The target is a phospholipid/glycerol acyltransferase from Prochlorococcus, possibly a single domain of it.

Target sequence: MPLLHREKKICLGVDPFWSRLAMVATQDIALNNFFRRRIVIGGENLPLSGSVVLAPTHRSRWDALMLTMAAGRRITNRDCRYMVTRSEMRGVQGWFLNRLGCFPIDQGRPSLTTLRYAVDLLISSQQLVVFPEGKINRLGEPVKLKKGLIRLAQLASNKGLEIKIVPVGLAYSDVIPKFYGSASICFSKPIIISRDFKQPTNDFNIELSKSMRSAEQSALLAVGRR

Starting nanobody, numbered sequentially along the chain: EVQLQASGGGLVQAGGSLRLSCAASGSTSNILSMAWYRQSPGKERELVAKSSGKGIYYADSVKGRFTISNDAAKNTVDLQMNSLKPEDTAVYYCNALYYRRIGGDRIFFLVWGQGTQVTVSS

A model of the two together, with the target as the first chain:
Amino acid sequence: MPLLHREKKICLGVDPFWSRLAMVATQDIALNNFFRRRIVIGGENLPLSGSVVLAPTHRSRWDALMLTMAAGRRITNRDCRYMVTRSEMRGVQGWFLNRLGCFPIDQGRPSLTTLRYAVDLLISSQQLVVFPEGKINRLGEPVKLKKGLIRLAQLASNKGLEIKIVPVGLAYSDVIPKFYGSASICFSKPIIISRDFKQPTNDFNIELSKSMRSAEQSALLAVGRR
Amino acid sequence: EVQLQASGGGLVQAGGSLRLSCAASGSTSNILSMAWYRQSPGKERELVAKSSGKGIYYADSVKGRFTISNDAAKNTVDLQMNSLKPEDTAVYYCNALYYRRIGGDRIFFLVWGQGTQVTVSS
Repeated sequence: MPLLHREKKICLGVDPFWSRLAMVATQDIALNNFFRRRIVIGGENLPLSGSVVLAPTHRSRWDALMLTMAAGRRITNRDCRYMVTRSEMRGVQGWFLNRLGCFPIDQGRPSLTTLRYAVDLLISSQQLVVFPEGKINRLGEPVKLKKGLIRLAQLASNKGLEIKIVPVGLAYSDVIPKFYGSASICFSKPIIISRDFKQPTNDFNIELSKSMRSAEQSALLAVGRR
Repeated sequence: EVQLQASGGGLVQAGGSLRLSCAASGSTSNILSMAWYRQSPGKERELVAKSSGKGIYYADSVKGRFTISNDAAKNTVDLQMNSLKPEDTAVYYCNALYYRRIGGDRIFFLVWGQGTQVTVSS
């Protein structure tokens, strides 16, 4: 089983016991008690099956919890497998992330081993999350996409796999989320990456950035921000 | 989950009337509001009318001409459009705000129906 072999080298996979505890701690306790309202927009755009990559804007540390709420096991029967920076995989947070099946990626220079593991997950109809900006962008800077996602798409296409990339926008009633504030998440129409994907990198980045920005604007409107 | 089906659009002469209908299906007991929006080419989608537990809202451009009505038993919201003007030409969308209890929590969902074209000829 090639997936099991590579999984041991990269991460622990989804632990049945700790993943249940993490869902309660993050969703029922932390997320629920911090935000007054949590709003989901465009949930019909979220595929329930097949090879899916969620490509959200990154505006807050709450983004992953919001995405897990709206697209995780309770909604899609699939966990969100986060591809995060190596520094985020350390300490107590790293201990939890490892047991939730998250794994590190250097989006500037993604390793072939990590990309192959990600493709194996997609072949197994898993749901991946890549934050294409590579960092939290609080200052309203233009969306700048790192290479991790396009290289994953290219490798998946080269292996004959069709994938759906779902642009996602996240927004909060305040730039820095405040206690009892509101949070929203919007899913845009998926971008289909065919088995013979030959789209130029610039054209793909423009389409994805535009869709991510549009989703973010819908999310901002839902929480009363522009 | 809630799904919306919008209907009733079409072509009408200025001064005429149309009635749009939006039917909600699925888990409709938790719907908090339903609303109609419209979008003309090159313009942003704008709120036209909204029905909620807090009351009814109309955009200034349609007050007195449009009436929103709610049938709670059928989970429909209708938009009666009278005295139509060419500037009312747009694609009309309904939406609904509802909640689901997931893990004991209320999570709010905003769902959109497909658009229905309204064309008012002069």

Every structure and every effect on binding described here is inferred by computation, and none has been observed in an experiment.

We take the starting nanobody as the reference and make two changes in its CDR3 loop, F109Y and L110A. Predicted binding is weaker. In the reference, F109 rests against the target's V40, while L110 hydrogen-bonds to V40, backbone to backbone, and leans its side chain on I41. The mutant has no reliable placement on the target, so there are no new contacts to inspect. Alanine probably gives up useful nonpolar surface, but we cannot separate the two changes.

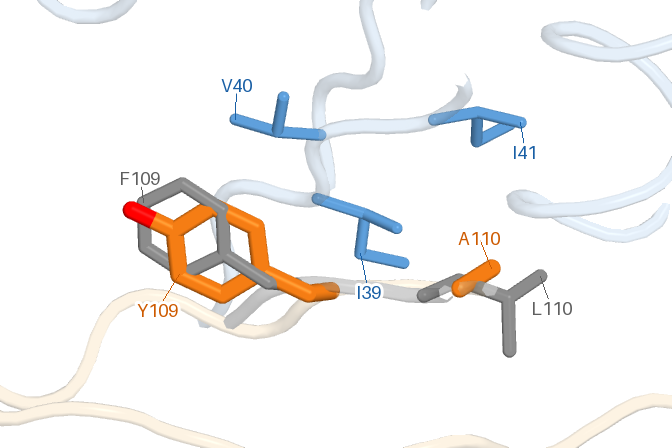
F109Y and L110A beside the target's I39, V40 and I41, with old side chains in gray, new ones in orange and target residues in blue. In every panel, a dashed line is a polar contact in that particular model; some don't hold up in repeat predictions, and the text doesn't count them.

The next mutant combines L97I and G103S, both in CDR3, and is predicted to bind more weakly. In the reference, L97 just grazes the target's R37, and G103 sits at the edge of its D28 and R74. The mutant cannot be positioned with any certainty. Such faint contacts explain little, though an earlier branch in one side chain or the loss of a flexible glycine could alter the loop's shape.

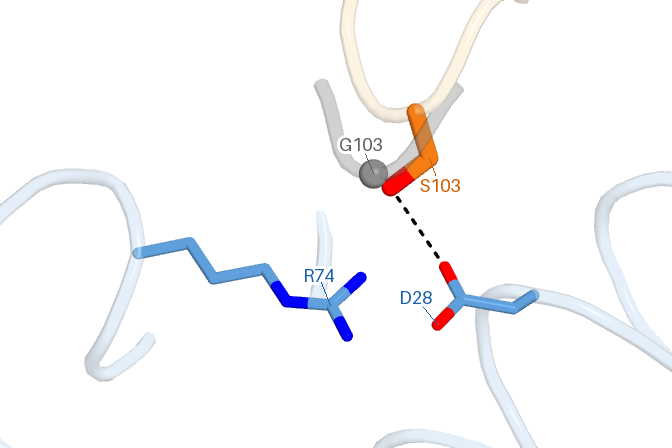
G103S near the target's D28 and R74.

Now we try I102D alone, and predicted binding becomes much weaker. The binder's I102 lies against R74 and I75, on a target helix. An aspartate might look like a good partner for that arginine, yet no convincing complex emerges. The likely lesson is that this spot favors nonpolar packing, which both isoleucine and the long hydrocarbon stem of arginine can offer.

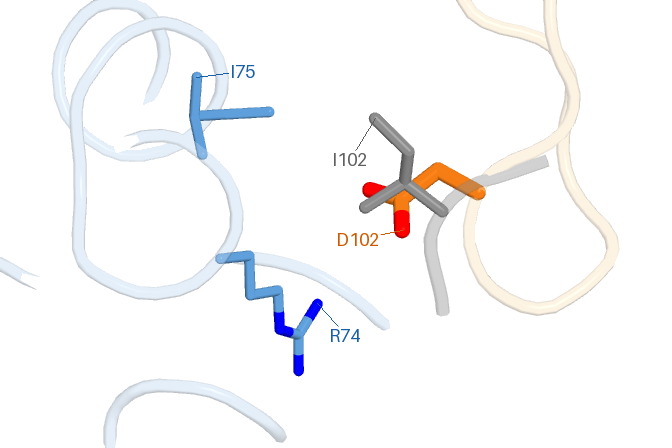
I102D next to the target's R74 and I75.

What about I102Q together with F109L? Predicted binding is weaker than for the reference. Glutamine brings a polar group where isoleucine meets the target's R74 and I75, and leucine removes the aromatic ring that covers its V40. The binding geometry is left uncertain. This fits a preference for a nonpolar residue at 102, although the lost ring may matter too.

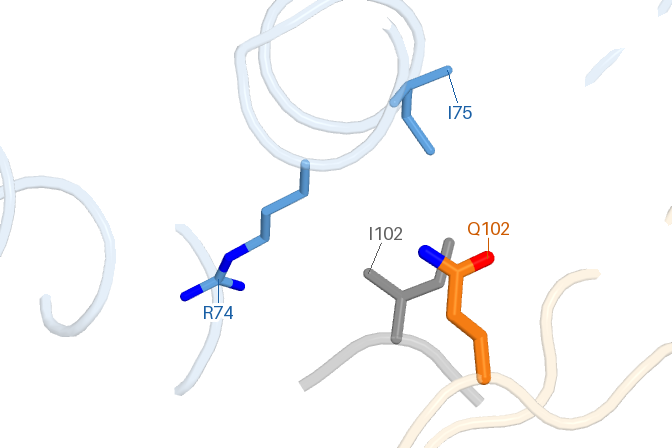
I102Q with the target's R74 and I75.

With L110G, the model predicts far weaker binding. Glycine could in principle keep leucine's backbone hydrogen bond to the target's V40, but it has no side chain to lay on I41, and it makes the chain floppier. The mutant finds no dependable position, which suggests that the backbone pairing needs the support of a substantial side chain.

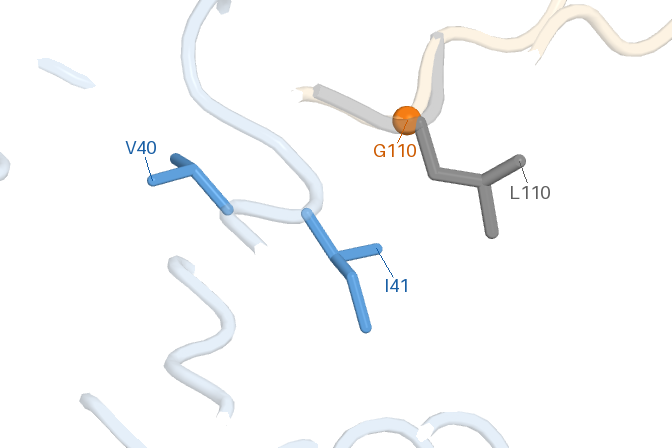
L110G by the target's V40 and I41, with the mutant superimposed on the reference's pose.

The single change L97Q weakens predicted binding. The leucine only brushes the target's R37, and the glutamine mutant yields no trustworthy arrangement, so the contacts do not account for the loss. Perhaps a nonpolar side chain here helps to hold CDR3 in shape.

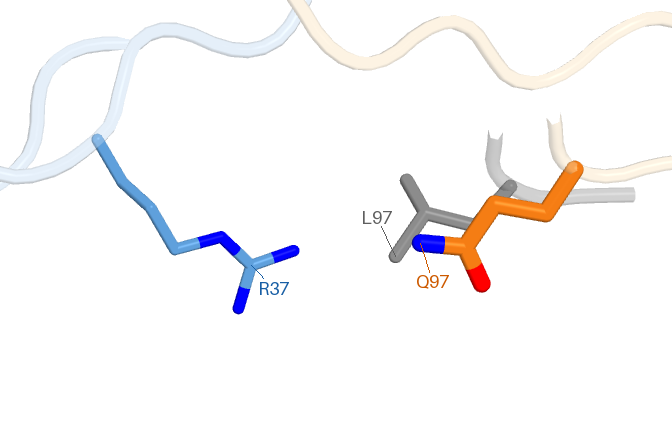
L97Q near the target's R37.

We return to position 110 with L110M, and predicted binding is stronger. Methionine keeps the backbone hydrogen bond to the target's V40, while its side chain now meets A222, on a helix, in place of I41. The binder's framework residue W112 also comes to rest on the neighboring L221. A long, flexible, nonpolar side chain plausibly helps the binder span strand and helix. This mutant becomes the reference.

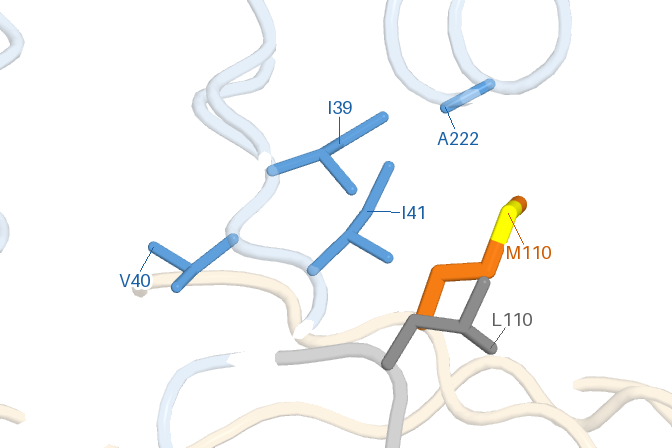
L110M among the target's I39, V40, I41 and A222.

Onto that we add D105L and F108E, both in CDR3. Predicted binding is much stronger. The old D105 touches and hydrogen-bonds to the target's N32, but it also holds a negative charge close to the target's D28. Leucine removes that repulsion and nestles among Q27, L31, N32, R38 and M69. Next door, the binder's G104 gains backbone hydrogen bonds to D28 and N32.

At 108, glutamate preserves phenylalanine's backbone pairing with the target's R38 and V40 and its contact with I39, and it forms a salt bridge with R37, which the ring could only lean on. Both changes make chemical sense, and we cannot divide the credit between them. We carry both into the new reference.

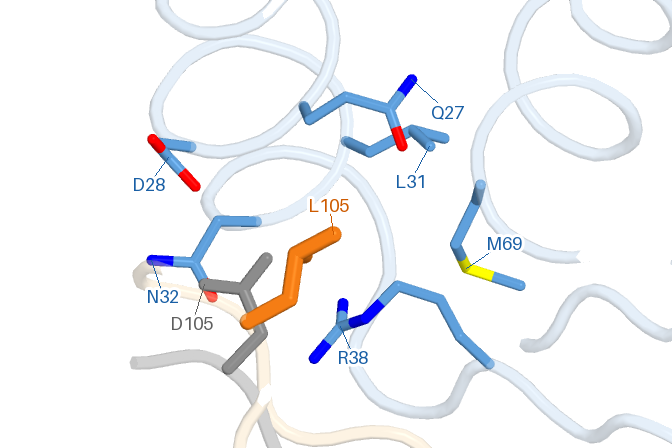
D105L surrounded by the target's Q27, D28, L31, N32, R38 and M69.

Next comes I107L, which leaves predicted binding about the same. Isoleucine and leucine both sit against the target's M69, so this nonpolar contact seems indifferent to where the side chain branches. The reference keeps its isoleucine.

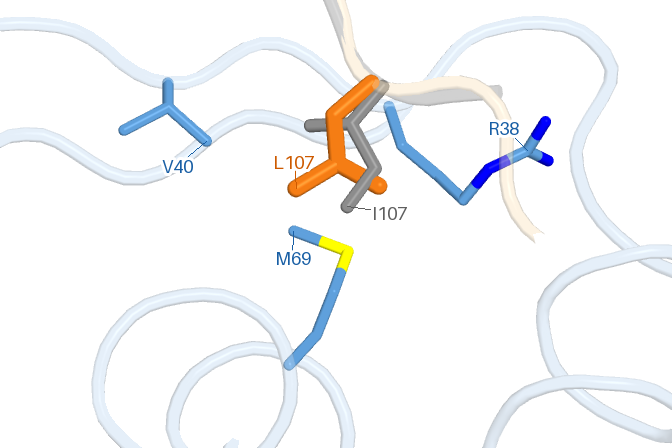
I107L with the target's R38, V40 and M69.

For G103V with L105E, the prediction is much weaker binding. The nanobody shifts to a different pose. Position 103, previously on the fringe of the target's D28 and R74, makes no lasting contact, and E105 leaves the leucine's site around L31 and M69 to touch L221 instead. Restoring a negative charge near D28 is a plausible cause, but valine may also deny the loop a turn that glycine allows.

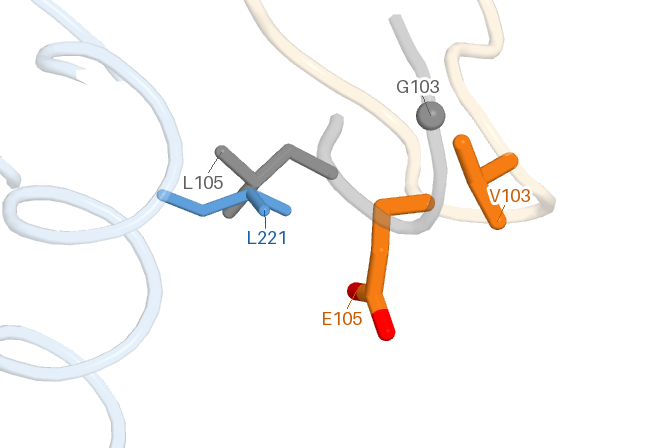
G103V and L105E with the target's L221, the reference binder superimposed on the mutant's pose.

Pairing L105Y with I107P makes predicted binding far weaker. Tyrosine keeps most of leucine's neighbors and even hydrogen-bonds to the target's Q27, but it loses L31. Proline still touches M69. Nearby, the backbone hydrogen bonds from the binder's G104 to the target's N32 and from the binder's R106 to the target's R38 disappear. A bulky ring, a rigid proline or both probably distort the loop, and the new hydrogen bond does not compensate.

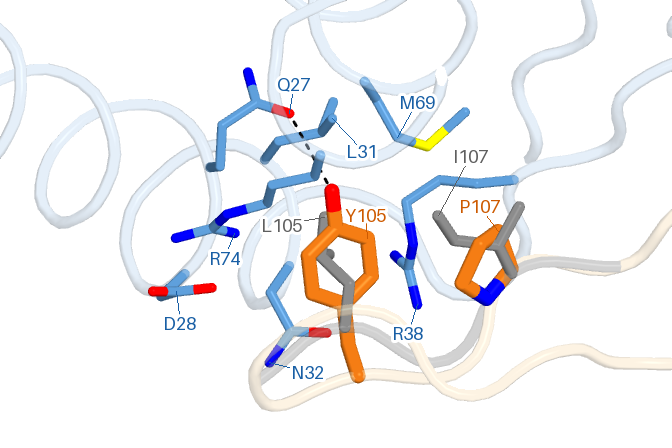
L105Y and I107P amid the target's Q27, D28, L31, N32, R38, M69 and R74.

The mutant I107V shows essentially no change in predicted binding. Valine is a carbon shorter than isoleucine and still reaches the target's M69. A modest aliphatic side chain appears to be enough here, and the reference stays as it is.

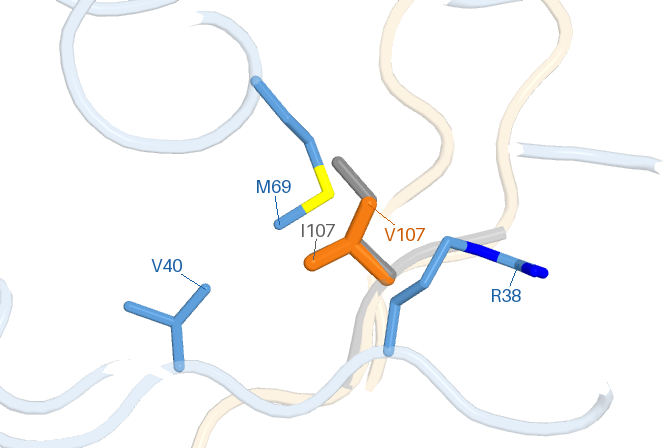
I107V beside the target's R38, V40 and M69.

Now we introduce aromatic rings with L97W and I107F, and predicted binding comes out weaker. W97 presses on the target's I39, which leucine only skims, and F107 extends beyond M69 to R38, V40 and I75. Meanwhile, the binder's I102 loses I75, its L105 loses Q27, and its E108 loses I39. Notice that the new rings take over I75 and I39 from their own neighbors. The added bulk seems to displace existing packing, though we cannot tell which ring costs more.

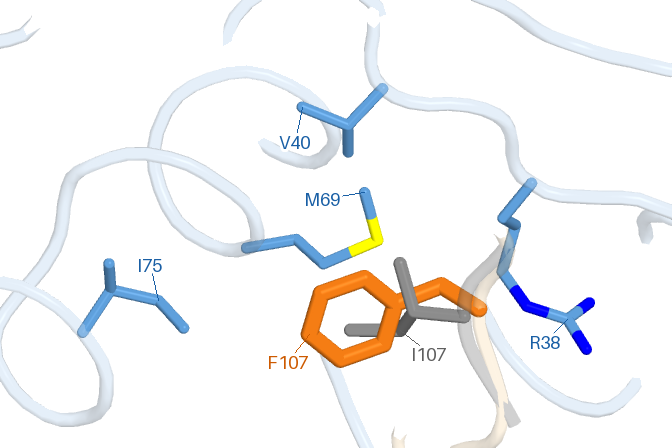
I107F among the target's R38, V40, M69 and I75.

With L97M, predicted binding hardly moves. Like leucine, methionine makes only glancing contact with the target's R37 and I39. Its acceptance, set against the glutamine result, suggests that nonpolar character matters at this position. We keep L97.

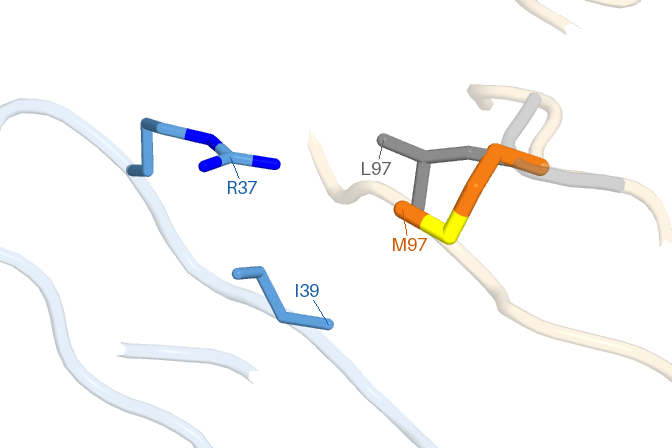
L97M near the target's R37 and I39.

Changing the loop by G104N gives about the same predicted binding as the reference. Asparagine retains the backbone hydrogen bond to the target's D28, loses the one to N32, and lays its side chain against D28. The gain and the loss may roughly cancel, and we stay with glycine.

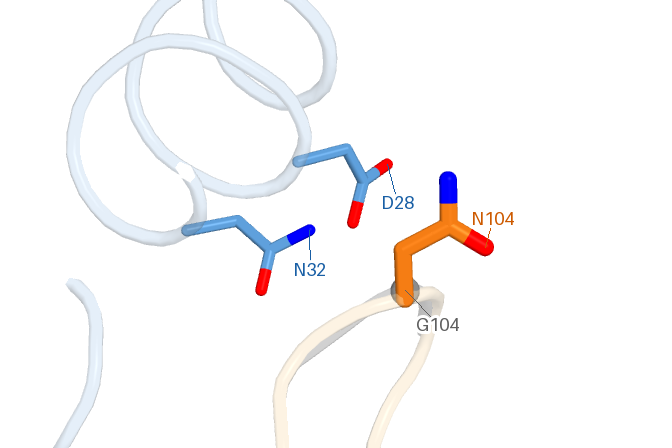
G104N next to the target's D28 and N32.

We then combine R106K with F109Y, and the mutant is predicted to bind more strongly. Lysine makes the same backbone hydrogen bond to the target's R38 as arginine, and tyrosine covers V40 as phenylalanine does. The contacts therefore leave the gain unexplained. Tyrosine can evidently fit at 109, which points toward L110A as the trouble in our first mutant, although the surrounding sequence now differs. The reference takes on both changes.

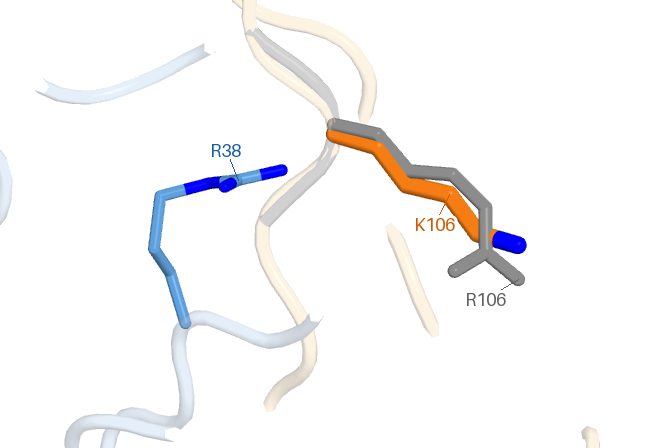
R106K with the target's R38.

The pair K106R and M110L makes no appreciable difference to predicted binding. The backbone hydrogen bonds to the target's R38 and V40 survive. Methionine in the current reference touches both I41 and A222, whereas leucine touches I41 alone. Methionine's earlier advantage may depend on context, or the change at 106 may offset its loss. The reference is retained.

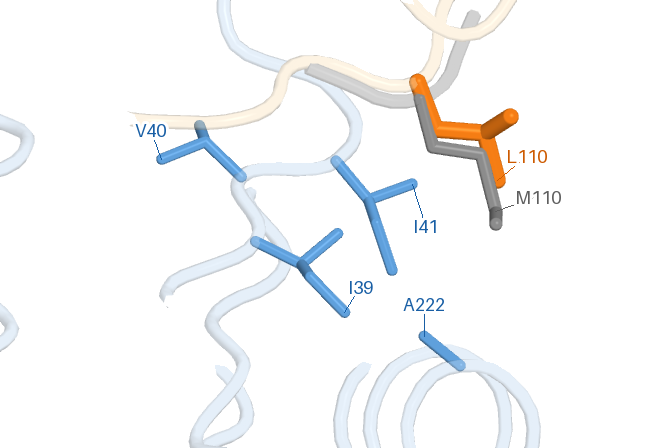
M110L among the target's I39, V40, I41 and A222.

The best design overall carries D105L, R106K, F108E, F109Y and L110M. Its predicted binding is much stronger than that of the starting nanobody, and its interface is modelled with confidence.

Final sequence: EVQLQASGGGLVQAGGSLRLSCAASGSTSNILSMAWYRQSPGKERELVAKSSGKGIYYADSVKGRFTISNDAAKNTVDLQMNSLKPEDTAVYYCNALYYRRIGGLKIEYMVWGQGTQVTVSS

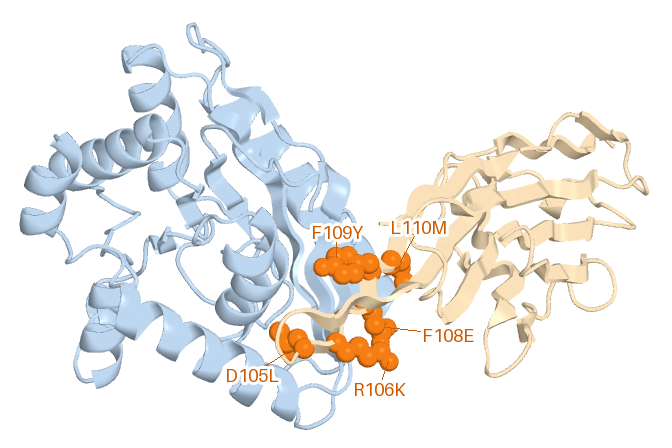
The whole final complex, with the target in pale blue, the binder in pale orange and the side chains that differ from the start as orange spheres.

So what does this target want? The predictions favor a CDR3 that runs along its strand, with the backbones of binder positions 106, 108 and 110 bonded to the target's R38 and V40. Along that stretch, they favor a modest aliphatic residue at 107 against M69, glutamate at 108 facing R37, an aromatic ring at 109 over V40, and methionine or leucine at 110 by I41. Either lysine or arginine serves at 106.

On the helical side, the preferred residues are isoleucine at 102, against the target's R74 and I75, and leucine at 105, near L31 and M69, with the backbone of 104 bonded to D28. Leucine or methionine suits 97. The framework completes the modelled interface, with the binder's Y37 and W112 on the target's L221 and the binder's E44 in a salt bridge with R226.

The predictions argue against aspartate at 102, glutamine at 97 and stripping the side chain from 110. More tentatively, since these were tested in pairs, they discourage a negative charge at 105, replacing G103, proline at 107, and large rings at 97, 105 or 107, where extra contacts can come at the expense of those the loop already makes.